A minibinder for a sponge death domain protein

We start with a helical minibinder of 91 residues, which rests its first and third helices against a death domain-containing protein from the sponge Amphimedon queenslandica.

The target sequence: AETSESPPSKRSRTVQPTGLLDTSNLIDVLDVLGKHGYSGVSYYKLGLRLGLHSGTLDVIEKDNKGDTNSCLRKCLTAWLEQRDSVMRRGRPTYDTLIQALRDEGENAVADGIERDINSKE

The starting binder: SVDELHRETIERLERYERELRNDPEAARAVRELRERMEEMFRKMQERGELRGGELPDSWLDLLIKAFEIVARARAREEDRAMEEARRRQQQ

Predicted starting complex, target first:
């Protein structure tokens, strides 16, 4: 069928041979971050590492003040939408996310995510 | 489609609820959030508010809360299992 699902891809969000993520993967990304203990308190720094501009992150913070979970979600959504300079930091993939987490010192989270995706889940 | 994503997410939460059978307060809390998510989705479908094929922010906020409850309950279960193993070795 030519009619696609909500994401731009014709395939399911869980079957991406290139590893490219989009907004249909937001729930999976949130799940795996939560599973491995990422609190989201440092979402702003994560967003910068992923290539989002401070202007974008400042708006997210202002619009969702005091709600760390909403801020993290909006940050990840912007990343998966490839906003700002995200493409210069690498395509939205689990590898890119893992590296950004390691660069912030969230090595335990990064290790857990890496283990999960290497086990096909 | 947004319908498929919603269904898959609800099924995921139902699996997590069953996983938490040894933590009934956590399982109940996840169930209550899931039920609110289902009702919210149903109402938004009836109102045509799911145009554009995206899950609404309010629905996603509930989901994140459910994921947090699951993660914390998993950590507690791991701690209990470790403590039980230590006690068995010391007897």
């Amino acid at each position: 069928a030519e009619t696609s699902e909500s994401p731009p891809s014709k395939r399911s969000r869980t079957v991406q041979p290139t590893g490219l993520l989009d907004t249909s993967n937001l729930i999976d990304v949130l799940d795996v971050l939560g599973k491995h203990g990422y609190s989201g308190v440092s979402y702003y720094k994560l967003g910068l590492r992923l290539g989002l501009h401070s202007g974008t992150l400042d708006v997210i913070e202002k619009d969702n003040k005091g709600d760390t979970n909403s801020c993290l979600r909006k940050c990840l959504t912007a990343w998966l939408e490839q906003r700002d300079s995200v493409m210069r930091r690498g395509r939205p993939t689990y590898d890119t996310l893992i590296q950004a987490l390691r660069d912030e010192g969230e090595n335990a989270v990064a290790d857990g995510i890496e283990r999960d995706i290497n086990s096909k889940e | 489609s947004v319908d498929e994503l919603h269904r898959e997410t609800i099924e995921r939460l139902e699996r997590y609820e069953r996983e938490l059978r040894n933590d009934p307060e956590a399982a109940r809390a996840v169930r209550e959030l899931r039920e609110r998510m289902e009702e919210m989705f149903r109402k938004m479908q009836e109102r045509g508010e799911l145009r554009g094929g995206e899950l609404p922010d309010s629905w996603l906020d509930l989901l994140i809360k459910a994921f947090e409850i699951v993660a914390r309950a998993r950590a507690r279960e791991e701690d209990r299992a470790m403590e039980e193993a230590r006690r068995r070795q010391q007897q």

The complexes we look at are computer models, and every binding outcome is a prediction drawn from them.

The binder's Leu5, Thr9, Trp59, Leu60, Leu63 and Phe67 gather around the target's Ile27, while Ile64 lies against the target's Leu30, Asn69 and Arg73. Polar contacts border this greasy center. From helix 1, Arg12 forms salt bridges with the target's Asp28 and Asp31, and Tyr16 hydrogen-bonds to Asp31. From helix 3, Asp57 and Asp61 pair with the target's Arg73. Each step mutates the best design so far and is judged against it.

Our first mutation is Gly53Leu, and predicted binding is much weaker. This loop glycine has no steady contact with the target, yet with leucine the binder cannot be placed reliably. Contacts don't explain it; perhaps the loop needs a backbone shape that only glycine adopts easily.

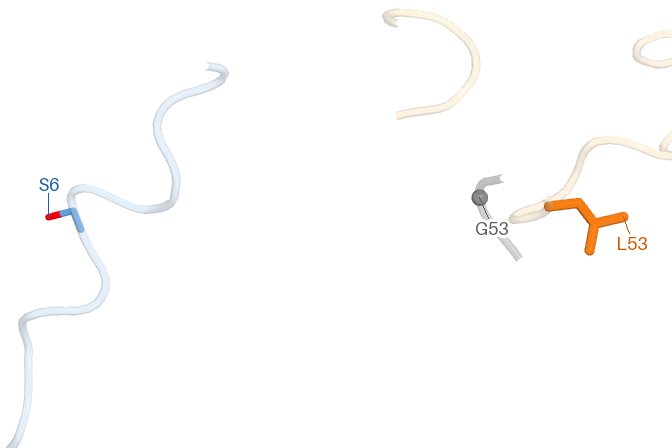
Gly53Leu near the target's Ser6, with the old side chain in gray, the new one in orange and target residues in blue. Throughout, dashed lines are the polar contacts of just the one model drawn; the description keeps to bonds found in a majority of the models.

With Ala71Gly, predicted binding becomes much stronger. In helix 3, the alanine grazes the target's Gly34, and the glycine grazes Lys35 as well. Removing a methyl group may let the helices settle closer, even though the binder gives up contacts from Thr9 to Ile27, Asp57 to Lys74 and Glu68 to Asn69. We carry Gly71 forward.

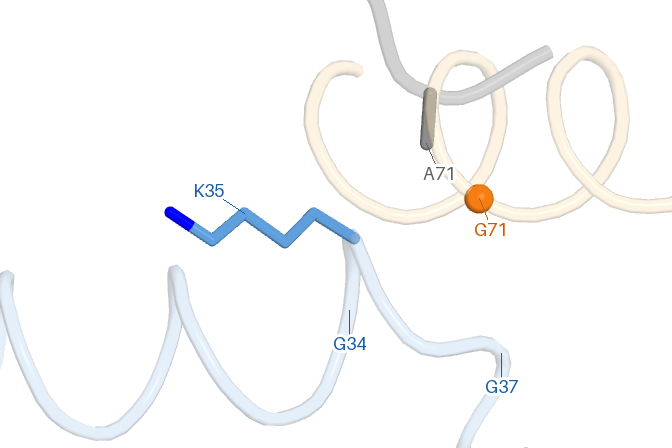
Ala71Gly with the target's Gly34, Lys35 and Gly37.

Asp61Arg gives much weaker predicted binding. The aspartate, though near the target's like-charged Asp67, hydrogen-bonds to Ser70 and pairs with Arg73. Arginine only brushes Asp67 and Ser70, and its positive charge is probably unwelcome beside Arg73. Asp61 stays.

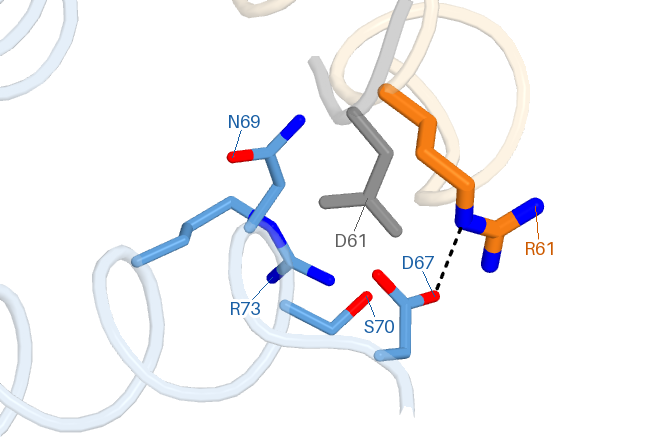
Asp61Arg among the target's Asp67, Asn69, Ser70 and Arg73.

Next is Arg74Ala, for which predicted binding is weaker. The binder's arginine in helix 3 leans on the target's Lys35, whereas alanine makes no lasting contact. Both long side chains are positive, but their touching seems worth something, and the return of the Thr9 and Glu68 contacts does not compensate. We keep the arginine.

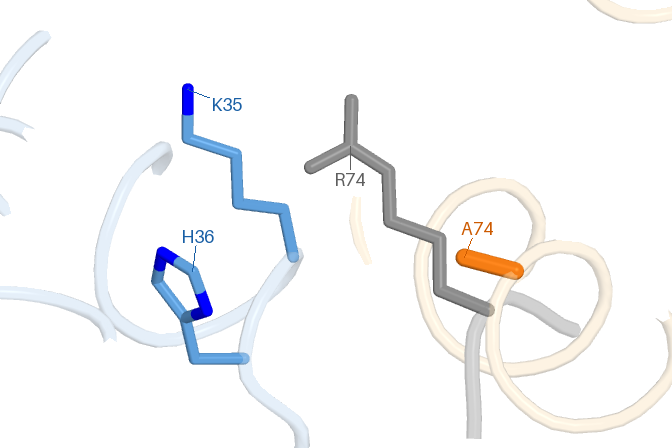
Arg74Ala beside the target's Lys35 and His36.

Tyr16Trp + Glu68Ala leaves predicted binding much weaker. Tyr16 has been hydrogen-bonding to the target's Asp31 and Lys35, while Glu68 only skims Gly34 and Asn69. The variant has no dependable placement. Losing the tyrosine hydroxyl is a plausible cause, but this pair cannot separate the two mutations.

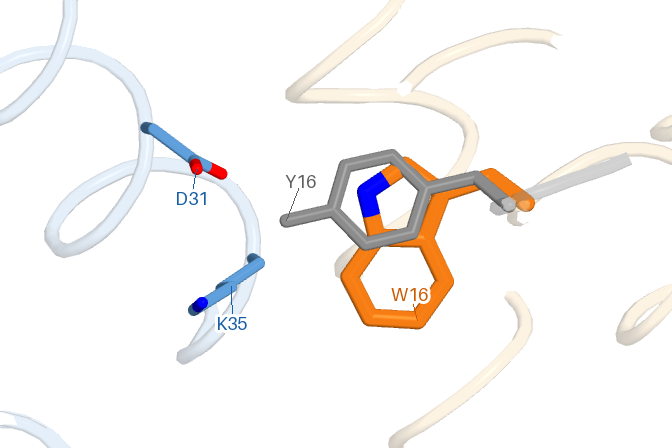
Tyr16Trp with the target's Asp31 and Lys35, the variant laid onto the earlier design's pose.

For Asp61Glu + Phe67Met, predicted binding is much weaker too. The binder's Phe67 spreads its flat ring over the target's Ile27, Leu30 and Asp31, a surface that flexible methionine may cover less well. Glutamate keeps the charge at 61 but changes its reach. The model settles on no clear arrangement, and either mutation could be responsible.

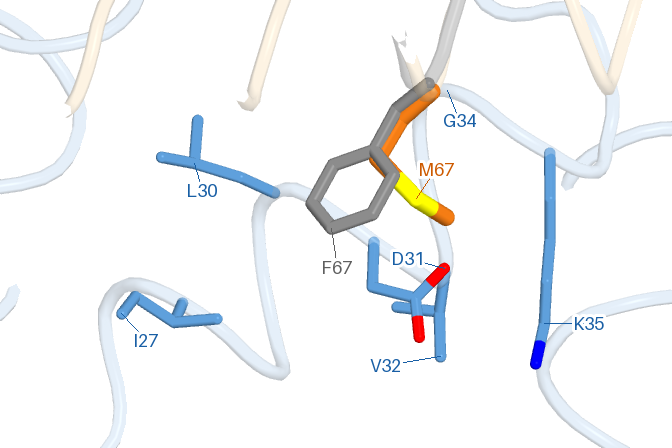
Phe67Met with target residues including Ile27, Leu30 and Asp31, the variant laid onto the earlier design's pose.

Arg12Lys makes predicted binding much weaker. The arginine bridges the target's Asp28 and Asp31, and with lysine the binder's position becomes uncertain. Charge alone is evidently not enough. Arginine's broad guanidinium group can probably span both carboxylates in a way that lysine's small amino group cannot.

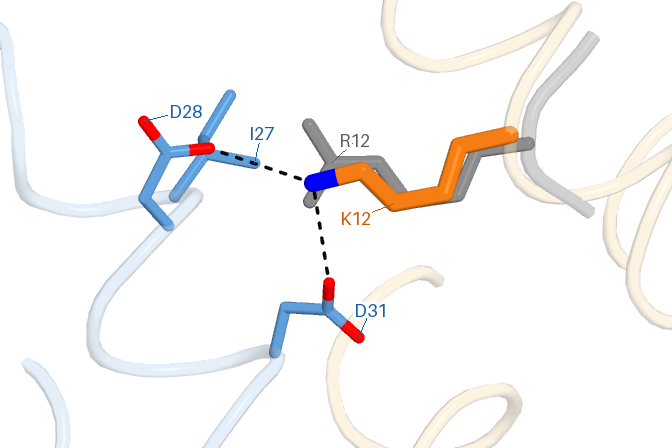
Arg12Lys facing the target's Ile27, Asp28 and Asp31.

Now Asp61Lys, and predicted binding comes out much weaker. Lysine does form a salt bridge with the target's Asp67, but the bonds to Ser70 and Arg73 go, and the binder's Leu60 leaves Ile27 as Thr9 returns to it. Together with the arginine result, this suggests that a positive charge fits poorly here, even when it finds a partner.

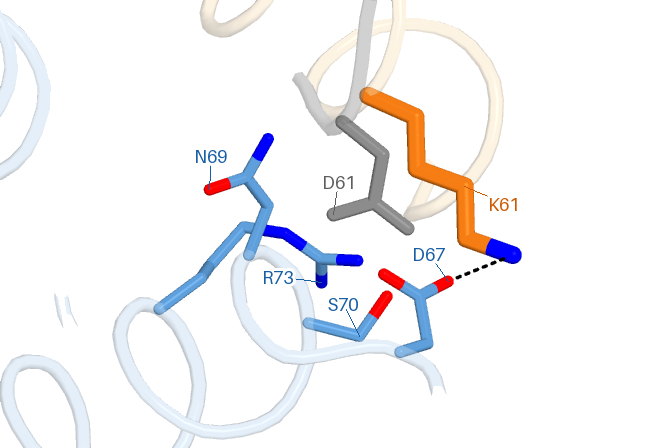
Asp61Lys among the target's Asp67, Asn69, Ser70 and Arg73.

Predicted binding is also much weaker with Leu55Glu. This loop leucine only just reaches the target's Ile27, and the glutamate variant yields no trustworthy complex. So light a contact hardly explains the loss. A charge at the edge of the greasy cluster may disturb it, or unsettle the binder's own fold.

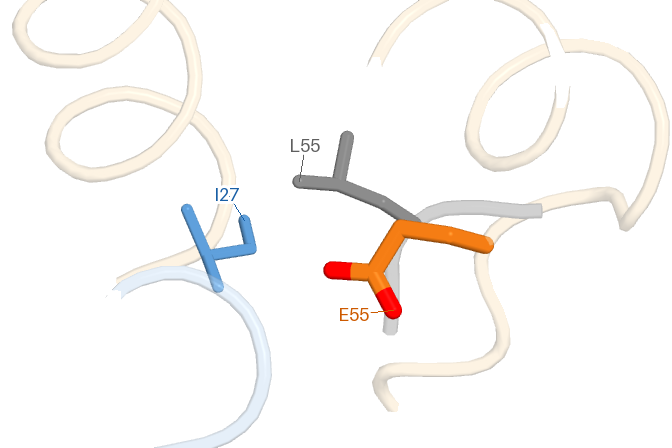
Leu55Glu near the target's Ile27, the variant laid onto the earlier design's pose.

Asp57Glu + Ala81Gln brings stronger predicted binding. At 57, both acids lie against the target's Arg73 and form a salt bridge with it. Farther along helix 3, neither residue at 81 touches the target consistently. The contacts don't reveal which mutation helps, and both join the best design so far.

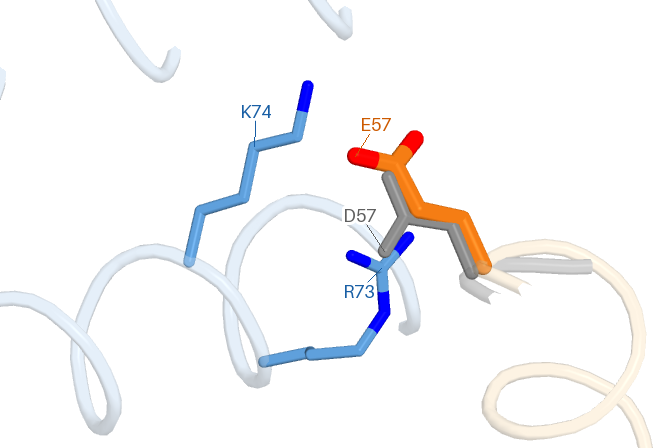
Asp57Glu with the target's Arg73 and Lys74.

After Glu8Asn + Ile64Leu, predicted binding is much weaker. In helix 1, asparagine gives up the salt bridge that Glu8 now makes with the target's Arg13. Leucine keeps isoleucine's contacts with Leu30 and Asn69 and adds Arg73, while the binder's Glu57 stops lying against Arg73 and gains a bridge to Lys74. The lost charge or the different branching could be at fault, and we keep neither.

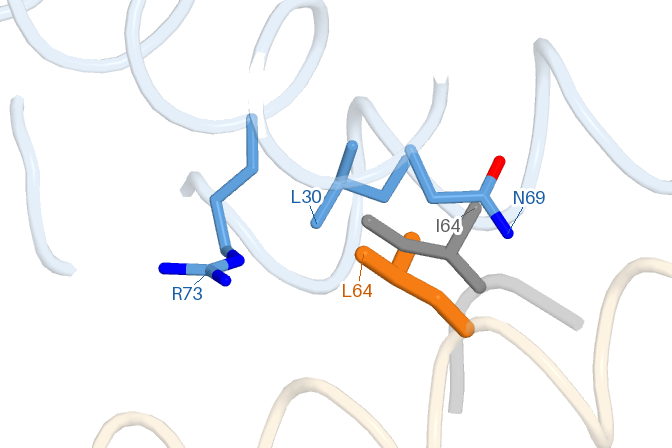
Ile64Leu with the target's Leu30, Asn69 and Arg73.

We move to Asp61Glu + Ile64Asp, where predicted binding is much weaker. Asp64 pairs with the target's Arg73 and still touches Asn69, but loses Leu30. Glu61 drops the bond to Ser70 and merely grazes Arg73. The binder's Leu5 and Leu60 also come away from Ile27. A new salt bridge seems a poor trade for hydrophobic contact, though the blame may be shared.

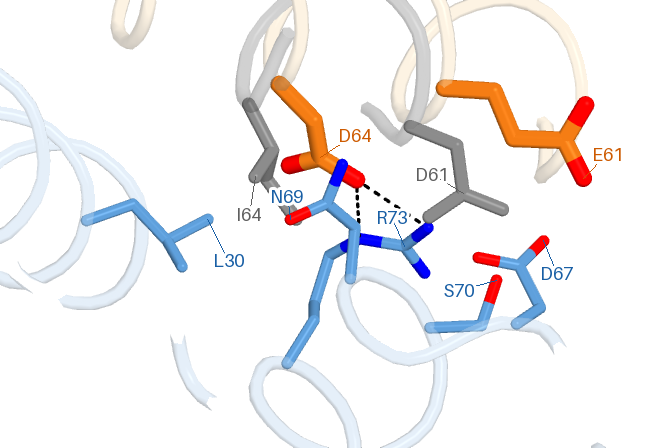
Ile64Asp + Asp61Glu with the target's Leu30, Asp67, Asn69, Ser70 and Arg73.

Leu5Tyr results in much weaker predicted binding. The leucine in helix 1 rests on the target's Ile27, and with tyrosine the model cannot seat the binder with confidence. A larger ring with a polar tip probably overfills this crowded spot.

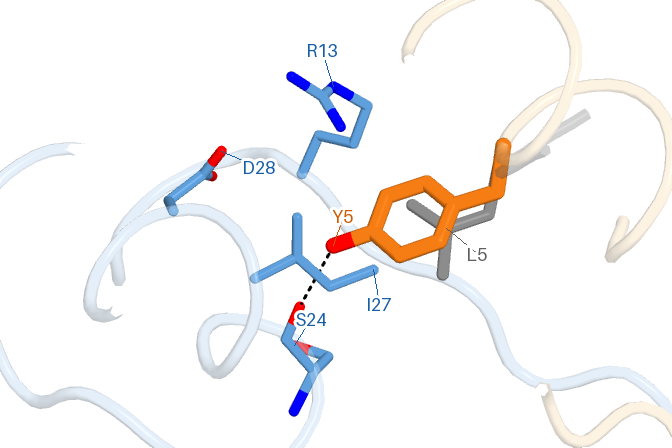
Leu5Tyr with the target's Arg13, Ser24, Ile27 and Asp28.

Under Glu57Asp, predicted binding is weaker. Both residues touch the target's Arg73 and pair with its charge, so contacts again offer no explanation. But Gln81 is still present, which isolates position 57 and shows that glutamate is preferred in this design. Its extra reach, or its greater tendency to form helix, may be why. Glu57 remains.

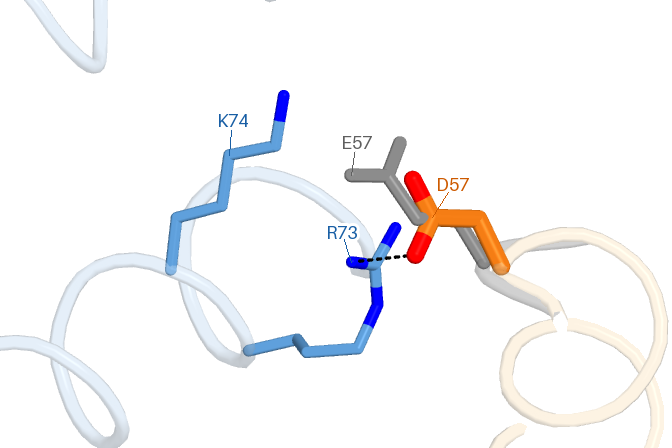
Glu57Asp with the target's Arg73 and Lys74.

Tyr16Gln weakens predicted binding greatly. Tyrosine both lies against and hydrogen-bonds to the target's Asp31 and Lys35. Glutamine can make hydrogen bonds too, yet no convincing complex emerges. This site probably wants a ring and a hydroxyl together, which would also fit the earlier variant containing tryptophan.

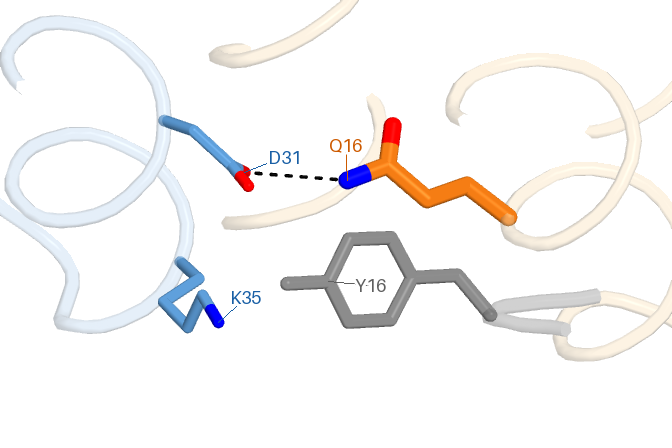
Tyr16Gln with the target's Asp31 and Lys35.

Then comes Ile64Met, and predicted binding is stronger. Methionine retains the target's Leu30 and Asn69 and extends to Leu72 and Arg73. Its long, unbranched side chain seems to fill this hollow better. That apparently outweighs a cost, since the binder's Asp61 loses its bonds to Ser70 and Arg73, and Glu57 no longer lies along Arg73. We adopt Met64.

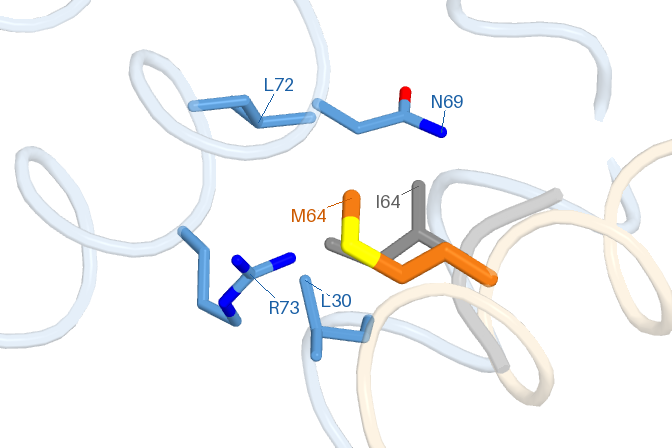
Ile64Met with the target's Leu30, Asn69, Leu72 and Arg73.

With Gly71Ala, predicted binding turns much weaker. Alanine grazes only the target's Gly34. The binder's Tyr16 loses its hold on Lys35, and Phe67 parts from Gly34, although Asp61 regains Arg73. This supports the idea that even a methyl group props the helices apart, so glycine stays.

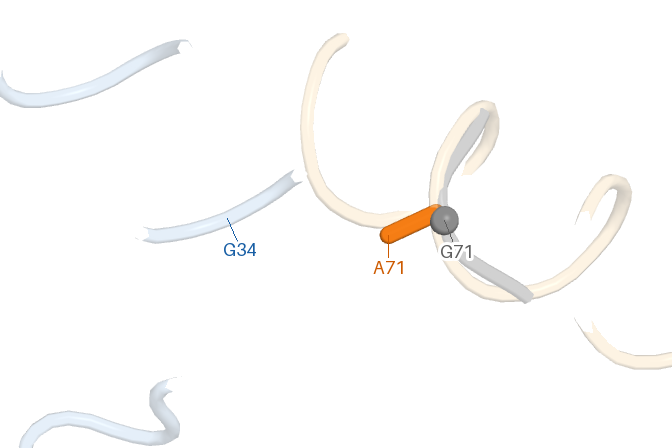
Gly71Ala beside the target's Gly34, the old binder laid onto the new pose.

The best design overall carries Asp57Glu + Ile64Met + Ala71Gly + Ala81Gln. Its interface is modeled with confidence, and its predicted binding is much stronger than that of the start.

Its sequence: SVDELHRETIERLERYERELRNDPEAARAVRELRERMEEMFRKMQERGELRGGELPESWLDLLMKAFEIVGRARAREEDRQMEEARRRQQQ

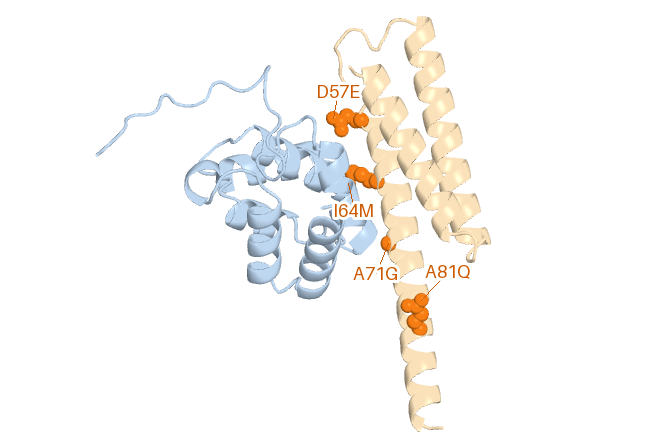
The whole final complex, with the target in pale blue, the binder in pale orange and side chains that differ from the start as orange spheres.

So what does this target want? The predictions favor a snug hydrophobic cover for its Ile27 and Leu30, supplied by the binder's Leu5, Trp59, Leu60, Leu63 and Phe67, with a long, flexible Met64 reaching to Leu72. Around that center they favor arginine at 12 for the target's Asp28 and Asp31, tyrosine at 16 for Asp31 and Lys35, and glutamate at 57 for Arg73. Opposite the target's Gly34 they favor empty space, meaning glycine at 71, with the binder's Arg74 retained nearby.

In the binder, the predictions argue against a positive charge at 61, a bulky ring at 5, lysine in place of Arg12, glutamine in place of Tyr16, and replacing the loop's Gly53 with leucine or Leu55 with glutamate. An acid at 64 also looks unpromising, though it is tried only in a pair. Throughout, these models tend to reward close fit more than an added salt bridge.